Designing a nanobody against a bacterial DUF433 domain-containing protein

Target sequence: MSTTLDSMLVRTPTVCGGRIRIDGTRITVHRIATLYKQGHTAEDIVQAYPHLALGQVYAALAYYHANREQIEIELAADAKLYDDLSAPGGSQ

Starting nanobody: QLQLVESGGGLVQAGGSMRLSCAASGTDFDYVMGWHRQAPGKQRELVAKILGDRIDYDDSVKGRFTISRDNTKNTVYLQMNSLKVEDTAVYYCAAILLGGGSRIYWGQGTQVTVSS

The predicted pose of the binder on its target:
Amino acid sequence: MSTTLDSMLVRTPTVCGGRIRIDGTRITVHRIATLYKQGHTAEDIVQAYPHLALGQVYAALAYYHANREQIEIELAADAKLYDDLSAPGGSQ
Amino acid sequence: QLQLVESGGGLVQAGGSMRLSCAASGTDFDYVMGWHRQAPGKQRELVAKILGDRIDYDDSVKGRFTISRDNTKNTVYLQMNSLKVEDTAVYYCAAILLGGGSRIYWGQGTQVTVSS
């Protein structure tokens, strides 16, 4: 086995807004962290995303814990964007 | 560049059902998605929005409309049940890309007409 944790996560500027994600998927560390914070185990998360391996989920969680402050800032910004979508009719 | 394409609109009798779809074309993104509508002479108003497990509806459609998202695609749906004449409007899909700023992207809209 020569797989490293570094190889499981990737950033691509044009994918997921450049956010760190599980390689080969659209699933960001932010998404995994959100499920984790809701009380889901890594095993629960694999059940919800059956194409993910448990190692990939643990790699995302490790990244979240190692970069918690920055990820939490970005998650709070996401919540703000959700609120912004409620604004009355937009101008083009 | 993100493009949103609505489909599924048309004419339906009051009390009927209709399902709208919104496909996001381009690169894979994580996003906030929603549906707005604009009736003649009125301002565009939010109908429903979704981000992951978070879902909110306007009070006027609660219990009748359901927003959902296909986990494997950049597609969001609006199932509209128990339609009323006052639901007649152009329905617009809207999206905000997470990590890509706060710009709201809009579809061109699809007409829904509910006849009595």

The nanobody starts against a target helix bearing Asp78, Leu81, Tyr82, Leu85 and Ser86, while its CDR1 loop reaches target loops at Val15, Cys16 and Arg26. Numbering is sequential along each chain, and residues belong to the binder unless marked as the target's. All structures and binding outcomes here are computed, not measured.

1. In CDR2, Lys49 rests against target Tyr82 and Leu85 and hydrogen-bonds to target Ser86 and the Tyr82 backbone. Asp56 also hydrogen-bonds to that tyrosine. Does Lys49Leu/Asp56Leu enhance binding? No, it greatly reduces predicted binding. The mutant cannot be placed reliably, perhaps because leucine side chains cannot supply those hydrogen bonds. The starting design remains the parent sequence, which only an improvement replaces.

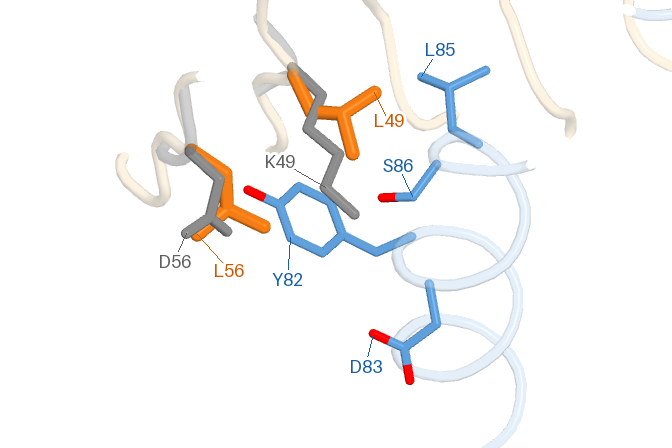
Lys49Leu/Asp56Leu is overlaid on the parent's pose, with old side chains gray, new ones orange and target Tyr82, Leu85 and Ser86 blue. In every panel, a dashed line is a polar contact in that particular model; the description keeps to bonds found in a majority of the models.

2. Lys49Leu/Ile55Trp pairs the same lysine swap with one at Ile55, which grazes target Tyr82. What is your best estimate: does it strengthen, weaken or preserve binding? It weakens it greatly, by this estimate, and no dependable pose emerges. Keeping Asp56 is not enough, which casts suspicion on losing Lys49, though the bulky tryptophan may contribute.

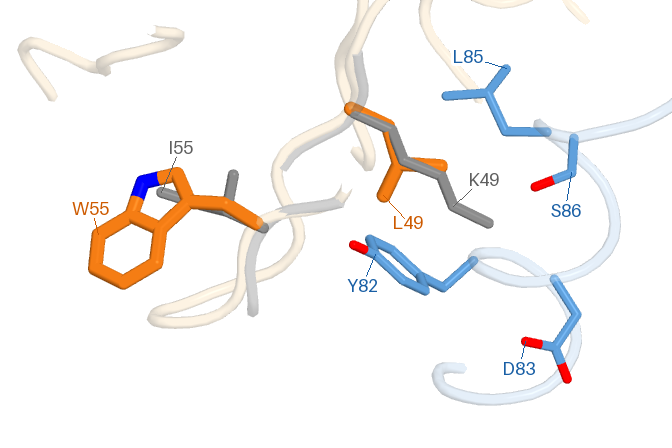
Lys49Leu/Ile55Trp is overlaid on the parent's pose beside target Tyr82, Leu85 and Ser86.

3. Asp30 in CDR1 brushes target Cys16 and Thr28, and Gly99 in CDR3 brushes target Gly17 and Arg19. True or false: Asp30Leu/Gly99His changes binding very little? False; predicted binding deteriorates. The mutant's placement is uncertain, and such faint original contacts do not explain the loss.

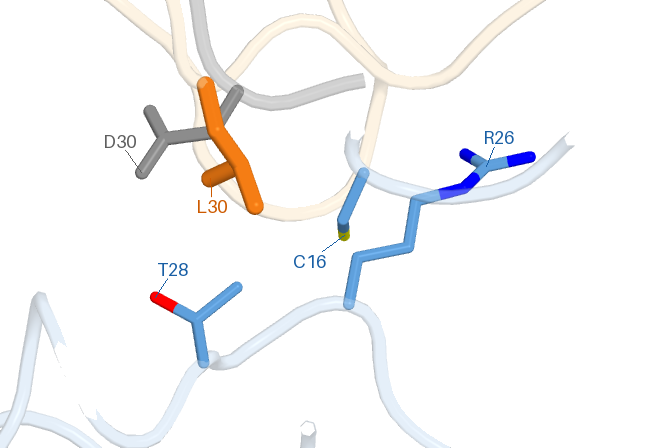
Asp30Leu is shown with target Cys16, Arg26 and Thr28.

4. In CDR2, Gly52 just reaches target Arg31, while Arg54 and Asp56 lie against target Tyr82. What does Gly52Asp/Arg54Glu/Asp56Asn do to target engagement? Weaker engagement is predicted, with no trustworthy pose. Changing both neighbours of the tyrosine may disturb its packing and hydrogen bonds.

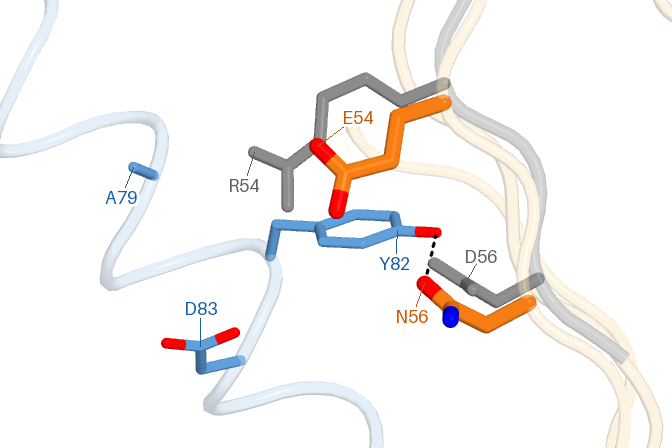
Arg54Glu/Asp56Asn is shown with target Ala79, Tyr82 and Asp83.

5. Phe29 leans on target Cys16 and Leu51 on target Tyr82, while Gly52 hardly meets target Arg31. How does Phe29Tyr/Leu51Asn/Gly52Phe affect binding strength? Computed strength increases greatly, and this mutant becomes the parent sequence. Tyr29 covers target Cys16 and Gly17, Asn51 stays against target Tyr82 and adds a backbone hydrogen bond to target Gln38, and Phe52 settles on target Arg31 and Thr34. Val32 and His36 lose some packing. Replacing glycine with a ring plausibly buries more of this second target helix, but the swaps' contributions cannot be separated.

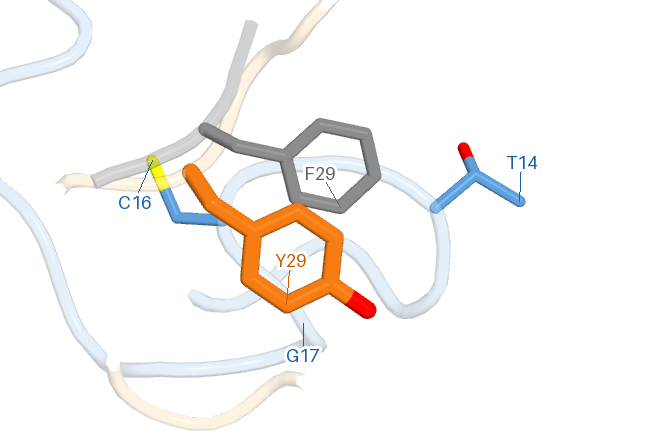
Phe29Tyr is shown with target Thr14, Cys16 and Gly17.

6. The Thr27 backbone now hydrogen-bonds to target Arg26, and Asp30 has a hydrogen bond to target Thr28 and a salt bridge to target Arg31. Will Thr27Asp/Asp30Ile let the binder engage more strongly? No, less strongly, as modelled. Neither new residue keeps a stable contact, and Tyr29, Lys49 and Phe52 lose some of theirs, although Tyr31 gains target Asp78 and Leu81. Losing the salt bridge is a likely cost.

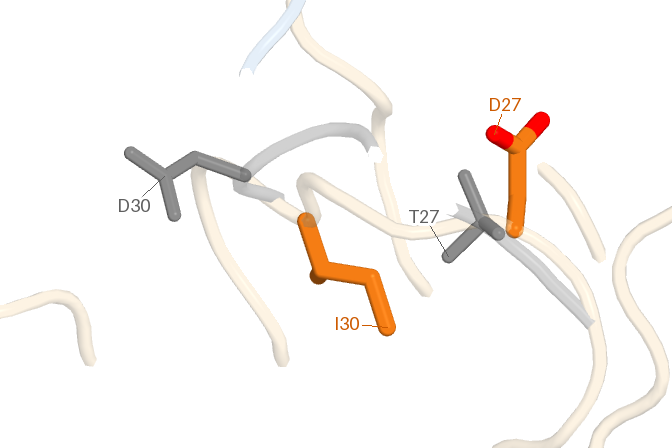
Thr27Asp/Asp30Ile is shown with the parent overlaid on the mutant's pose.

7. Lys49 still holds target Tyr82, Leu85 and Ser86, while Ile50 only skims that tyrosine. Does Lys49Trp/Ile50Met enhance binding? No, predicted binding falls sharply, leaving no reliable pose. Tryptophan, like leucine, lacks lysine's flexible reach and charged tip, which this spot seems to need.

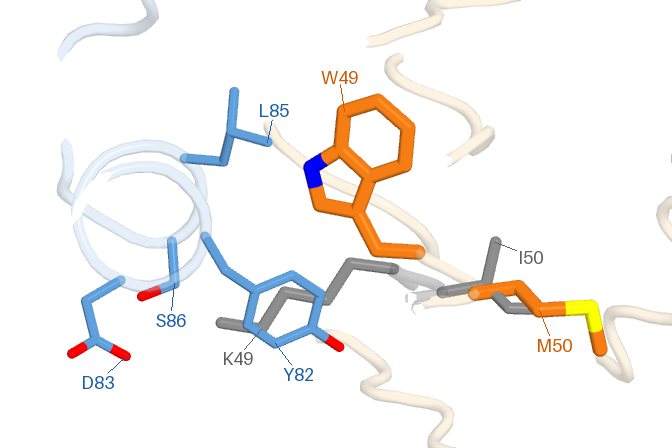
Lys49Trp/Ile50Met is shown with target Tyr82, Leu85 and Ser86.

8. Tyr29 covers target Cys16 and Gly17, Asp53 hydrogen-bonds to target Gln38 and His40, and Leu98 lies against target Asp78 and Leu81. Would you estimate that Tyr29Lys/Asp53Phe/Leu98Arg strengthens, weakens or preserves binding? It weakens it greatly, by this estimate. With all three CDRs altered and the pose unresolved, no single swap can be blamed.

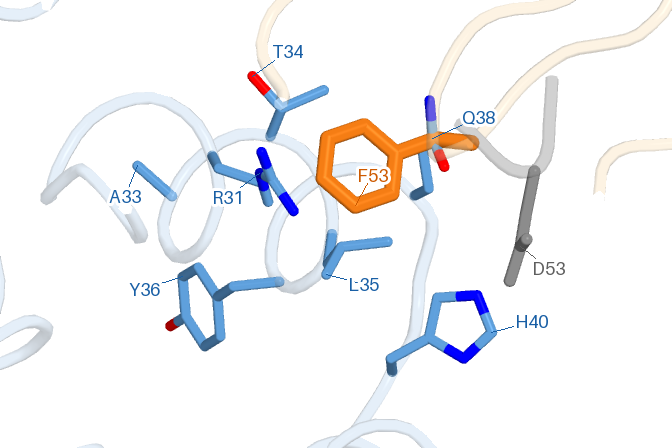
Asp53Phe is overlaid on the parent's pose near target Thr34, Leu35, Gln38 and His40.

9. Phe52 sits on target Arg31 and Thr34, beside Asp53 and its bonds to target Gln38 and His40. True or false: Phe52Leu/Asp53Phe changes binding very little? False; modelled binding deteriorates badly. Leu52 touches target Arg31 and Leu35, and Phe53 touches target Thr34 and Gln38. This new packing apparently cannot make up for the ring at 52, the hydrogen bonds at 53, or both.

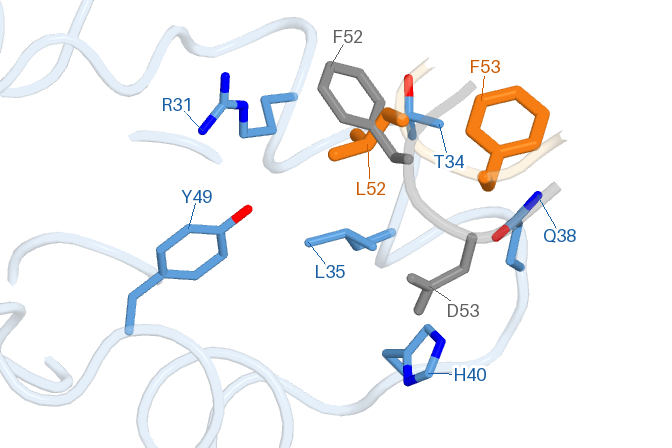
Phe52Leu/Asp53Phe is shown with target Arg31, Thr34, Leu35 and Gln38.

10. Met33 grazes target Leu85, and Io50's neighbour on the target, Tyr82, is only lightly touched. What follows from Met33Trp/Ile50Phe? Engagement is predicted to stay about the same, so the parent sequence is kept. Thr27 and Asp28 gain contacts while Tyr29 loses target Gly17. Both new rings remain at the fringe of the interface, which may be why their bulk matters little.

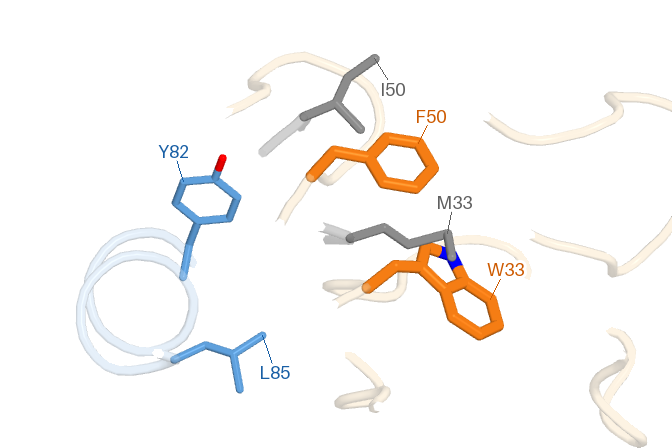
Met33Trp/Ile50Phe is shown with target Tyr82 and Leu85.

11. Tyr29 lies over target Cys16 and Gly17, and Asp56 hydrogen-bonds to target Tyr82. What is the impact of Tyr29Leu/Asp56Trp? Computed binding strength decreases greatly. The binder shifts, Leu29 has no lasting contact, and Trp56 merely brushes target Ser91 and Gln92. The mutant seems to give up footholds on both the loop and the helix.

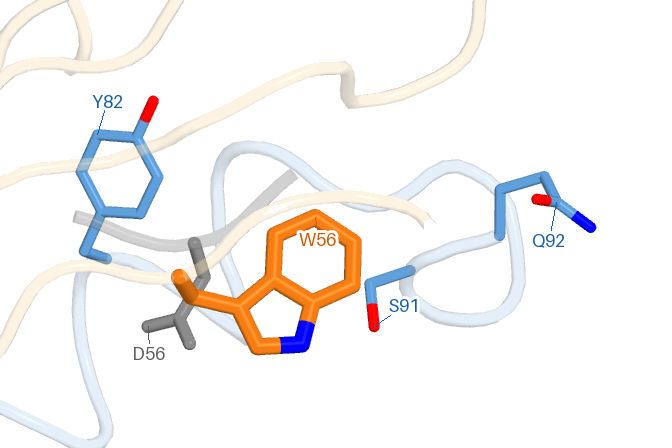
Asp56Trp is shown with target Tyr82, Ser91 and Gln92.

12. Phe52 meets target Arg31 and Thr34, and Leu98 meets target Asp78 and Leu81. Will Phe52Leu/Leu98Ile let the binder engage more strongly? No, far less strongly in the prediction, with no clear pose. Both mutants carrying Leu52 fare badly, suggesting that the broad ring matters, though neither isolates it.

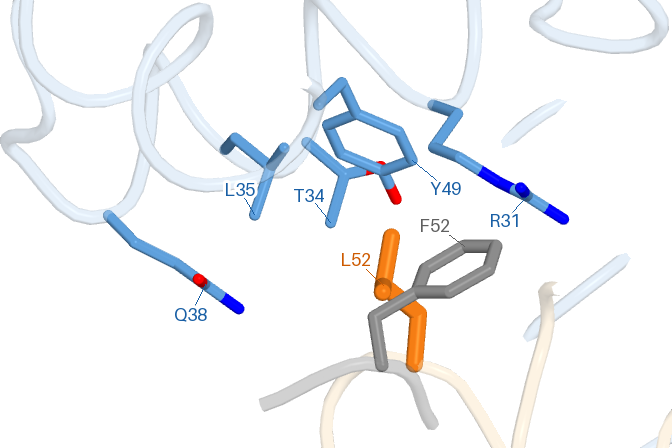
Phe52Leu is shown with target Arg31, Thr34 and Leu35.

13. Asn51 touches target Tyr82 and bonds through its backbone to target Gln38, while Leu97 in CDR3 scarcely reaches target Leu81. Does Asn51Leu/Leu97Pro enhance binding? Yes, it enhances predicted binding, and this mutant becomes the parent sequence. The restored Leu51 fits against target Asp78 and Tyr82. Asp28 and Tyr29 gain hydrogen bonds to target Cys16 and Arg26 respectively, and Val32 regains target Leu81, though the Lys49 backbone loses a bond. Leucine may suit the helix surface better, while Pro97, still hardly in contact, may stiffen CDR3.

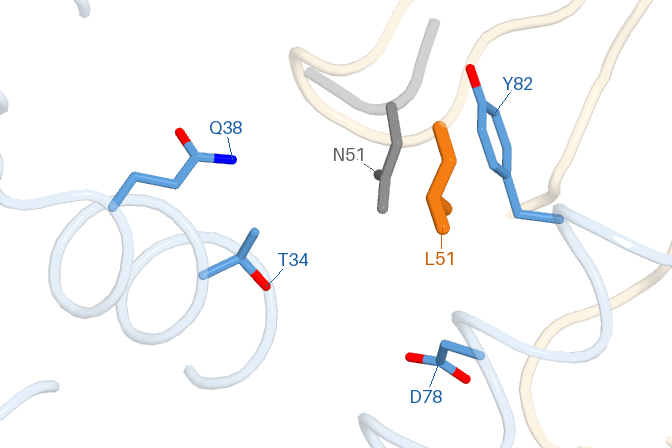
Asn51Leu is shown with target Gln38, Asp78 and Tyr82.

14. In CDR3, Ile96 presses on target Leu81 and Leu85, and Ile104 also meets the latter. By your estimate, does Ile96Leu/Ile104Asn strengthen, weaken or preserve binding? It weakens it, as computed. Leu96 keeps only target Leu81, and Asn104 makes glancing contacts. Thinner hydrophobic cover over target Leu85 probably outweighs a new salt bridge from Arg54 to target Asp83.

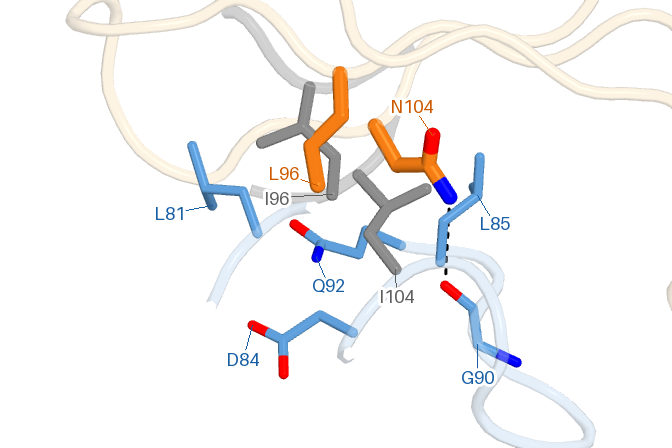
Ile96Leu/Ile104Asn is shown with target Leu81, Leu85, Gly90 and Gln92.

15. Tyr29 now rests on target Gly17 and bonds through its backbone to target Arg26, while Asp53 touches target Leu35. True or false: Tyr29Asn/Asp53Gly changes binding very little? False; predicted binding deteriorates. Both new residues only skim the target, Asp28 loses a hydrogen bond to target Cys16, and Phe52 loses contact with target His30. The smaller residues probably leave this edge underfilled.

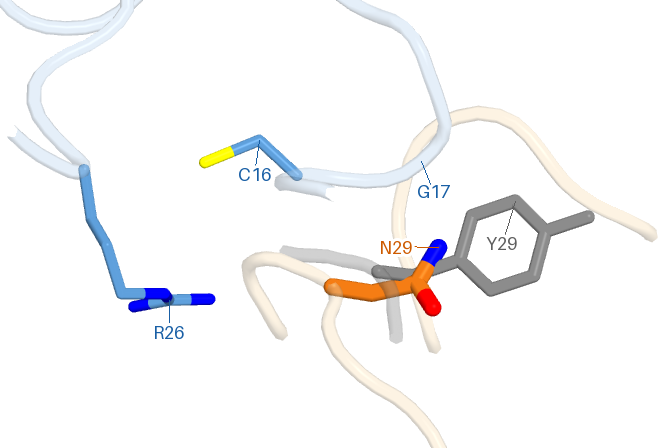
Tyr29Asn is shown with target Cys16, Gly17 and Arg26.

16. Ile55 and Ala95 lightly touch target Tyr82 and Leu85 respectively, and Leu98 sits against target Asp78. What consequence do you predict for Ile55Met/Ala95Ile/Leu98Met? Much weaker engagement is expected. The methionines keep the old contacts, and Ile95 has none that persist. CDR1 gains some packing, but Asp28 loses target Val15 and its backbone pairing with target Cys16 and Gly17. The harm may be indirect, since contacts at the swapped positions do not explain it.

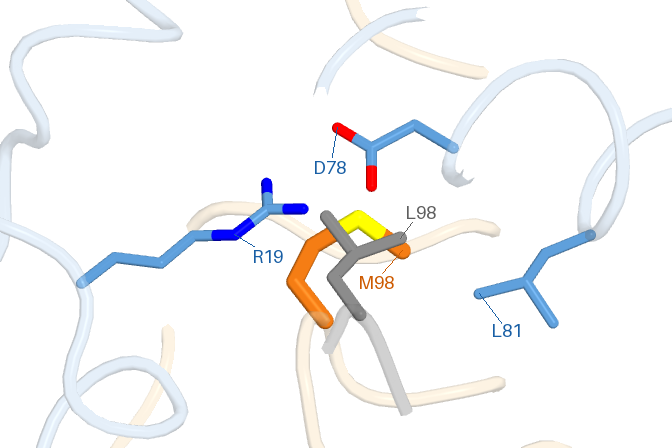
Leu98Met is shown with target Arg19, Asp78 and Leu81.

The best design overall is mutant 13, which differs from the start by Phe29Tyr/Gly52Phe/Leu97Pro. It is predicted to bind far better than the starting nanobody, with moderate confidence in its modelled interface.

Final sequence: QLQLVESGGGLVQAGGSMRLSCAASGTDYDYVMGWHRQAPGKQRELVAKILFDRIDYDDSVKGRFTISRDNTKNTVYLQMNSLKVEDTAVYYCAAIPLGGGSRIYWGQGTQVTVSS

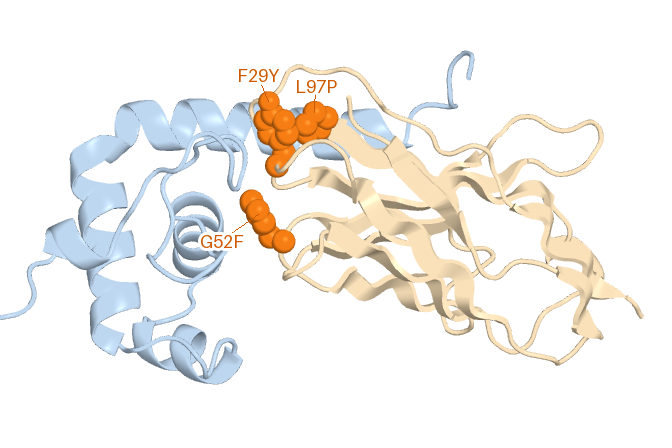
The final complex shows the target in pale blue and the binder in pale orange, with side chains changed from the start as orange spheres.

The predictions favor a binder that surrounds target Tyr82 with hydrogen-bonding Lys49 and Asp56 and nonpolar Leu51, and covers the target's Leu81 and Leu85 patch with hydrophobic Val32, Ile96 and Ile104. They also favor aromatic rings at 29, on the target loop around Gly17, and at 52, on the target helix around Arg31. Acidic Asp28 and Asp30 complement target Arg26 and Arg31, with the Asp28 backbone paired to that loop.

They disfavor hydrophobic replacements at 30, 49 and 56, smaller or non-aromatic residues at 29 and 52, phenylalanine or glycine at 53, and a polar residue at 104. Extra bulk at 33 and 50 brings no predicted gain. Because every mutant combines swaps, each preference for a single position remains an inference.